# A minibinder for a folate-pathway kinase from Prochlorococcus

The binder covers a helical patch, the neighboring strand residues and the N-terminal segment of its target, 2-amino-4-hydroxy-6-hydroxymethyldihydropteridine diphosphokinase from Prochlorococcus. It is a 66-residue minibinder that presents a four-stranded sheet to this surface. All structures and binding effects described here are model predictions, and experiments could show otherwise.

Target sequence: MELSNLNIKNGLCISLGANIDSKFGSPLESLLICKPKIKEIINEWGDSSNEKKEEKSKFNANFFWSSIYETLPHGVDNEQPNYLNTLLLIKSNSFPKPSTKNAKLLLKELKKLERFFGREETPKGKKWLSRCLDLDILWWEDFHTVDEELTLPHPRFMNRNFVITPLSEILSRSQKITKFDDPKWSIN

Starting binder: MLRFKAFFNKKTNKLLIIIQDPDDPDRANAYVAKFDKKGNIIDIKQVAFDYPIEDFEKLEDIEKLI

Predicted structure:
Amino acid sequence: MELSNLNIKNGLCISLGANIDSKFGSPLESLLICKPKIKEIINEWGDSSNEKKEEKSKFNANFFWSSIYETLPHGVDNEQPNYLNTLLLIKSNSFPKPSTKNAKLLLKELKKLERFFGREETPKGKKWLSRCLDLDILWWEDFHTVDEELTLPHPRFMNRNFVITPLSEILSRSQKITKFDDPKWSIN
Amino acid sequence: MLRFKAFFNKKTNKLLIIIQDPDDPDRANAYVAKFDKKGNIIDIKQVAFDYPIEDFEKLEDIEKLI
């Protein structure tokens, strides 16, 4: 038996979901447009929060995306469309020091991005049950915090198939870097 | 402290993921995922819910799962 022990506890993990159209189009189009925007947010956040060094060490990170998966909404009595979900694992030796302040700065930028994809004039009854874009921080390194706006690690990620399935994909490739250029999906 | 361990069996193309409960470091969930040759997931199932973490300390216990 050939067993490989995959030690993947470092990094910053973000979950992305979408199940209704945004101003940019379908859930799939929204996720594809969102990917470069999140990369820019992470890079800017990493650079600006890293003020401890006088020479301004450039923030460097590797971005590992899962395929895009189609998942059922919560509960069987909902009439919501299925979600498209993907997972982003970010690894860096130059993260800002993990702290509640720095995590909330990132959360603030992610919430701004969510609002940028939303439409205020969405027809009634859909705005809070369905999301144009849903961005969650799941963990950051070994950092723990419980705050009114943010709990890290996310208390429920270990029970969510839309996290575990894409995470399994990313982890299976940790020994061999493979780029994913096109979306994929699977059934939970 | 967030911890998870992963083990991959190249013969079966199966991955075991053991995820420590964020609220209880002595407890874990575990999942087994199976992959095709392209690295796509074909199946995933939970194989442990709220187990003692020490149930995953021995290689022989891991080997029978994947």

Each mutant carries replacements in the binder and is compared with the working design, the best one up to that point.

## The first strand and the sheet face

The first mutant combines F7→E and L59→M. Binder F7, on the first strand, rests against target N5, and L59, in the helix, against target L3. The mutant ranks worse. It cannot be placed reliably on the target, so its contacts offer no explanation.

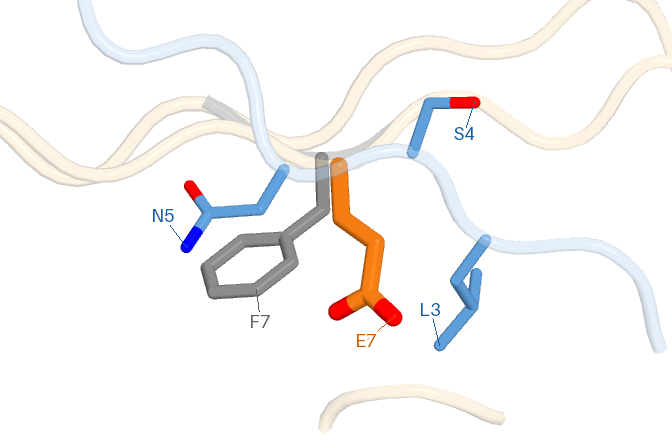
F7→E near target L3, S4 and N5, overlaid on the earlier pose, with the old side chain gray, the new one orange and target residues blue. Here and below, any dashes link polar atoms that lie close in one sampled model; the text counts only contacts that most of the models share.

F4→W, Y31→H and L59→V come next. Binder F4 touches target W139 and L171, Y31 on the third strand hydrogen-bonds to the target M158 backbone and meets I164, and L59 touches target L3. This mutant underperforms in silico. Its pose is uncertain; tryptophan may crowd position 4, but no replacement is isolated.

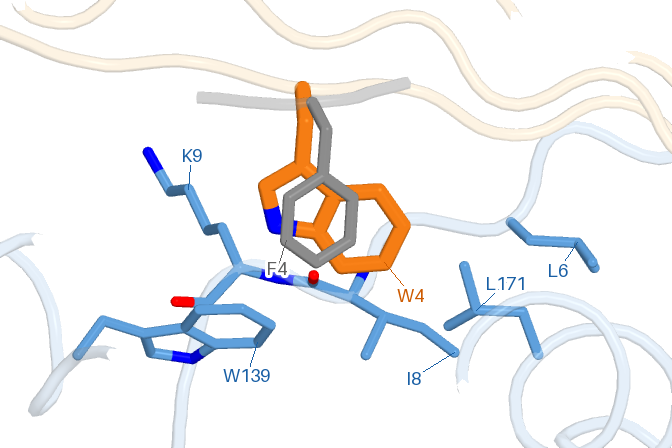
F4→W overlaid on the earlier pose, near target L6, I8, W139 and L171.

K5→R changes a first-strand residue that grazes target L6, while I17→W changes a second-strand residue lying against target S168 and L171. Predicted binding is reduced. No dependable pose emerges, possibly because an indole is too large to fit between sheet and helix.

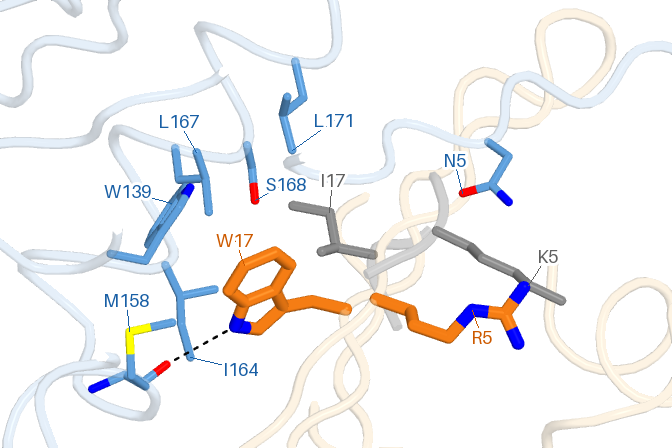
I17→W and K5→R, with target N5, W139, I164, L167, S168 and L171.

F7→L removes the ring beside target N5, and D23→E lengthens a loop residue with no lasting target contact. The pair ranks better and enters the working design. Binder L7 now meets target W185, and E23 brushes target P155. Leucine may keep useful nonpolar character that glutamate lacked, though either replacement could be responsible.

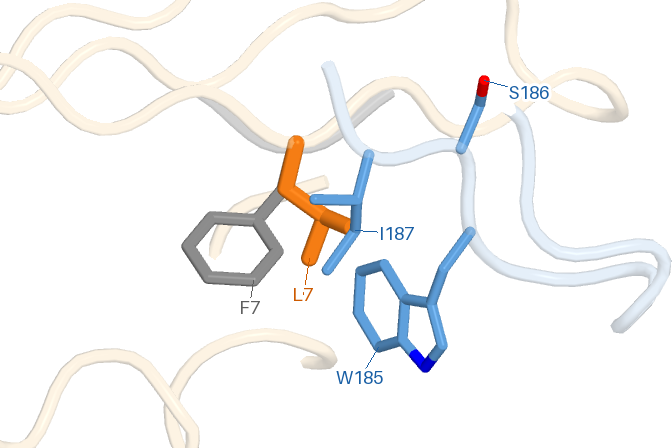
F7→L beside target W185, S186 and I187, with the old binder overlaid on the new pose.

The next mutant carries F4→I, A6→S and N40→K. In the working design, binder F4 contacts target I8, W139, F157 and L167, A6 grazes target L6, and loop residue N40 has no regular partner. It outperforms in silico, and all three replacements are kept.

In a shifted pose, I4 retains target W139, while S6 pairs its backbone with target S4 and hydrogen-bonds to Q175. K40 remains free, binder L2 gains target N10, and binder N29 loses its bond to target N159. The serine's bonds plausibly help anchor the strand, but its contribution is not isolated.

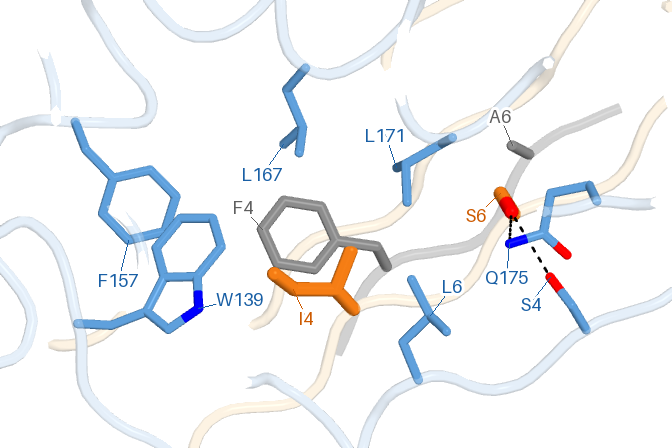
F4→I and A6→S among target S4, L6, W139, F157, L171 and Q175.

## The binder's termini and the helical patch

R3→T, F35→N and I66→Q are tested together. Binder R3 has no persistent contact, F35 on the third strand covers target S168, E169 and S172, and terminal I66 touches target M1. Predicted binding is sharply reduced. The binder moves, T3 skims target N10, Q66 is detached, and N35 hydrogen-bonds to target S172. That bond may be poor compensation for a broad aromatic surface.

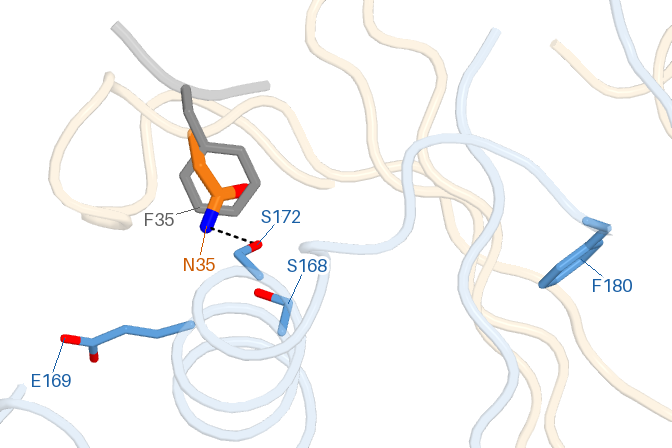
F35→N facing target S168, E169, S172 and F180.

L2→S is paired with F8→Q. Binder L2, in the N-terminal loop, bonds through its backbone to target N10 and nestles against N10, W139, P153 and F157; first-strand F8 touches target I177. The pair is expected to hurt. In the altered pose, S2 only grazes target N10 and D142, and Q8 meets target Q175. Losing leucine's hydrophobic contacts is a likely cause.

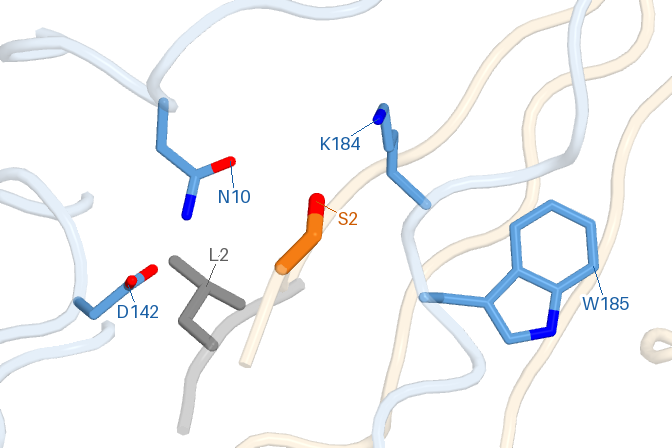
L2→S near target N10, D142, K184 and W185, with the old binder overlaid on the new pose.

Another mutant combines L2→R, at that same aromatic cluster, with I41→M and E57→F. Binder loop residue I41 lies against target Y69 and T165, while helical E57 has no stable partner. It ranks far worse. The pose is unresolved, and a charge at position 2 is one possible culprit.

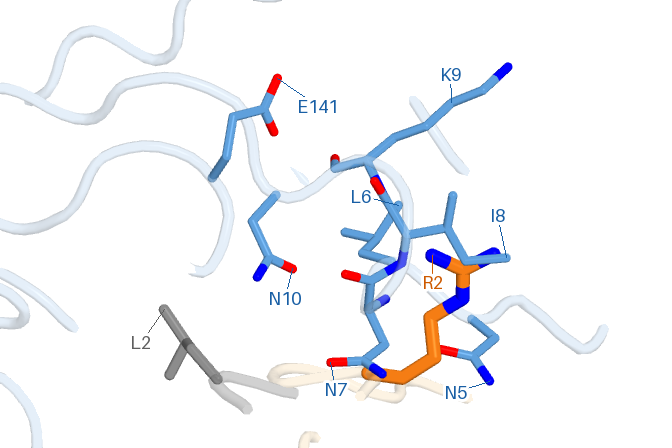
L2→R overlaid on the earlier pose, near target L6, I8, N10 and E141.

G39→L alone adds a side chain to a binder loop position with no consistent target contact. The mutant underperforms in silico by a wide margin. L39 only just reaches target S172, and binder L2 loses its side-chain contact with target N10. The loop may need a backbone shape that glycine adopts more easily.

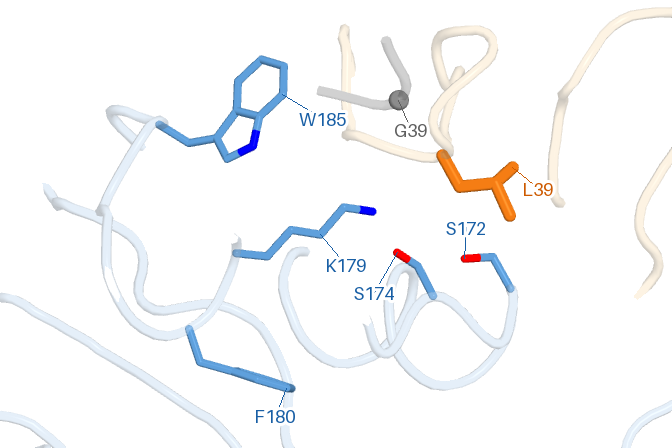
G39→L near target S172, S174, K179, F180 and W185.

I19→D replaces the second-strand residue that sits against target F157 and M158. It is expected to hurt greatly. The mutant has no credible pose, probably because a carboxylate pays heavily for shedding water against these nonpolar side chains.

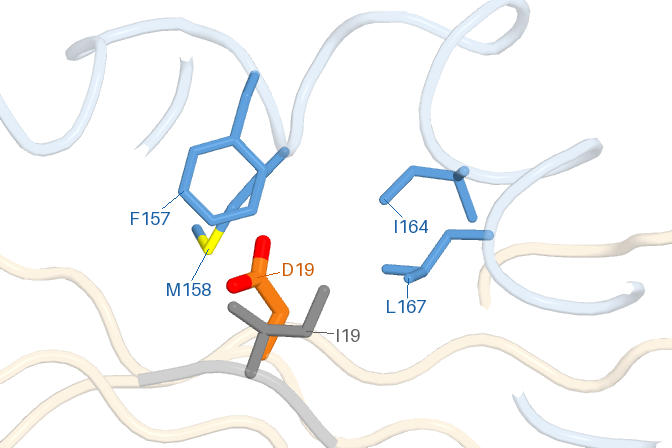
I19→D overlaid on the earlier pose, facing target F157, M158, I164 and L167.

I41→F and I66→V alter the binder's contacts with target Y69 and T165, and with target M1, respectively. Predicted binding is essentially unchanged, and neither is kept. Despite a shift in pose, F41 has the same partners, and V66 brushes target L3. Position 41 appears to accommodate a ring without clear benefit.

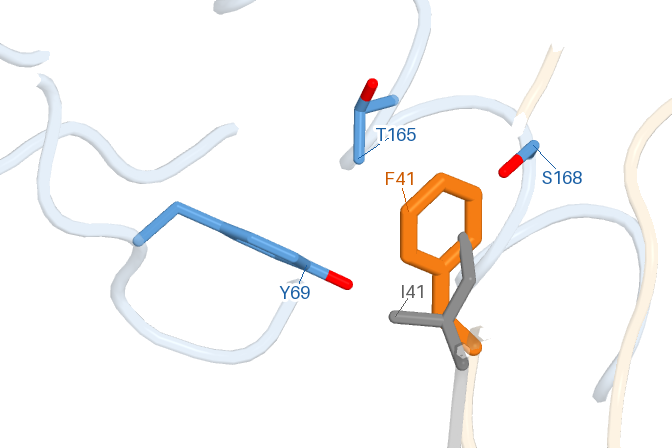
I41→F beside target Y69, T165 and S168.

L2→K changes only the leucine lodged against target N10, W139, P153 and F157. The mutant ranks much worse. K2 meets target N188 instead, and the displaced binder loses the contact between its I17 and target L171. New contacts from binder L7 to target W185 and binder P22 to target P155 do not compensate. Together with the serine and arginine mutants, this suggests that the aromatic cluster needs a hydrophobic partner.

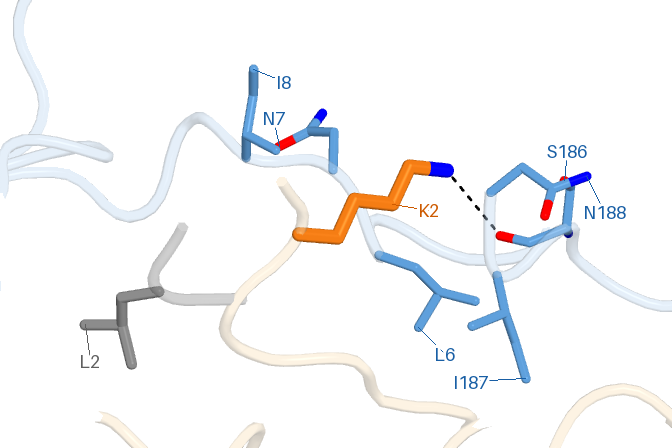
L2→K near target L6, I8, I187 and N188, with the old binder overlaid on the new pose.

L7→A, I19→A and I41→V all shorten binder side chains. L7 currently touches target M1 and L3, I19 touches target F157 and M158, and I41 touches target Y69 and T165. Predicted binding falls steeply. No reliable pose remains; the combined loss of nonpolar surface may be too great.

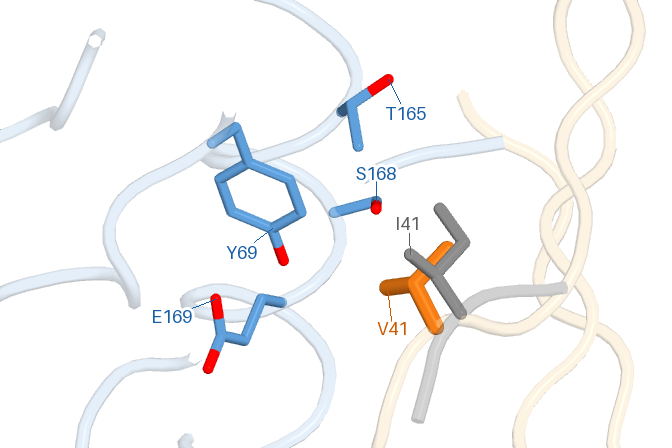
I41→V with target Y69, T165, S168 and E169.

## The third strand and neighboring contacts

N29→Y replaces a third-strand residue that touches target M158. It outperforms in silico and joins the working design. Y29 keeps that partner, and as the pose adjusts, binder L7 and I62 reach target W185 and binder F8 reaches target S172. An aromatic face probably suits methionine better than a small amide does, although the distant contacts may also matter.

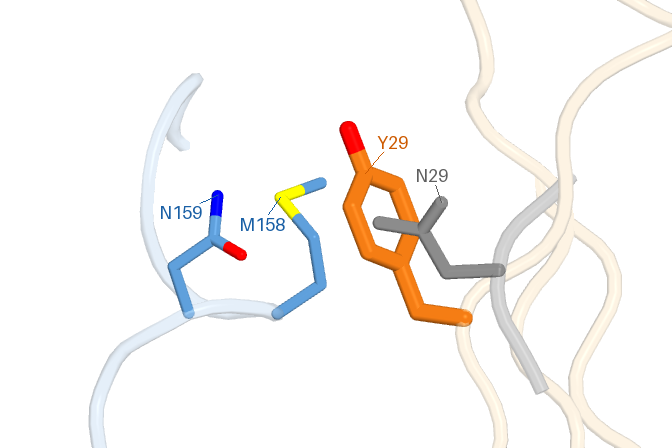
N29→Y beside target M158 and N159.

Y31→H and I41→V return, now with E60→I. Binder Y31 bonds to the target M158 backbone and touches I164, I41 rests against target Y69 and T165, and loop residue E60 has no regular contact. Predicted binding is improved, and all three are carried forward.

H31 preserves both of tyrosine's interactions, and I60 stays off the target. V41 keeps its partners, adds target E169 and forms a backbone hydrogen bond to target Y69. The shifted pose also pairs the backbones of binder I4 and target L6, while a few contacts, including the bond from binder L2 to target N10, disappear. Closer backbone pairing may explain the gain. H31 and V41 each appeared in a poorer mutant, so those losses may reflect the accompanying replacements or the earlier context.

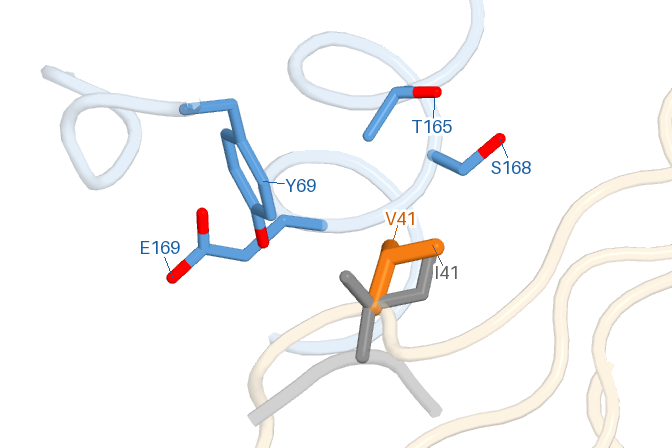
I41→V against target Y69, T165, S168 and E169.

K5→S, L15→I and A33→S span the first three strands. Binder K5 touches target L3 and N5, L15 touches target S168, and A33 grazes that same serine. The mutant ranks about the same and is not adopted. S5 hydrogen-bonds to target N5, S33 bonds to target S168, and I15 moves to target L171 and S172. Losses elsewhere, including the contacts of binder L7 and E57 with target L3, may offset these gains.

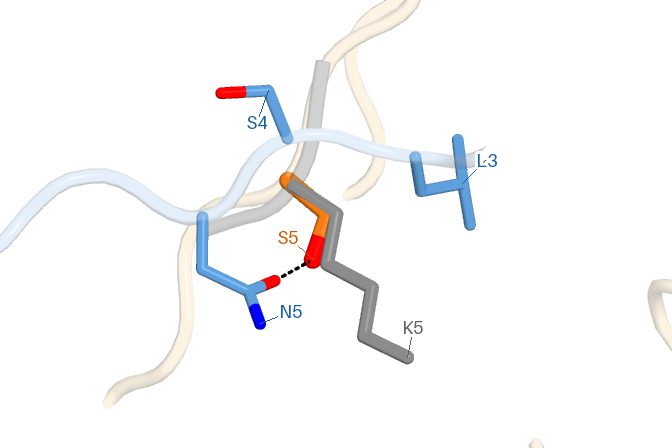
K5→S beside target L3, S4 and N5.

## The complete interface

The best design carries F4→I, A6→S, F7→L, D23→E, N29→Y, Y31→H, N40→K, I41→V and E60→I. It ranks far better than the starting binder, and its interface is predicted with confidence.

Final binder: MLRIKSLFNKKTNKLLIIIQDPEDPDRAYAHVAKFDKKGKVIDIKQVAFDYPIEDFEKLIDIEKLI

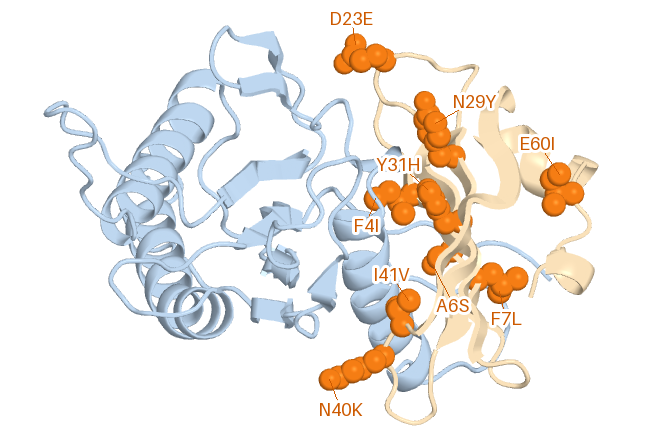
The final complex, with the target pale blue, the binder pale orange and side chains that differ from the start as orange spheres.

The predictions favor hydrophobic side chains over the target's nonpolar patch: leucine at binder position 2 against target W139, P153 and F157, isoleucine at 19 against target F157 and M158, and tyrosine at 29 beside target M158. They also favor keeping glycine at binder position 39. Charged residues at 2 or 19 are the clearest things to avoid.

Evidence from combined replacements is less certain. It supports medium-sized aliphatic residues at binder positions 4, 7 and 17, avoiding tryptophan at 4 and 17, along with phenylalanine at 35 over the target helix and a nonpolar residue at 41 beside target Y69. Around this core, the favored design pairs its first strand with target S4 and L6, and forms hydrogen bonds from binder S6 to target Q175 and from binder H31 to the target M158 backbone. Extra hydrogen bonds do not by themselves ensure better predicted binding, especially when nonpolar contacts are lost in exchange.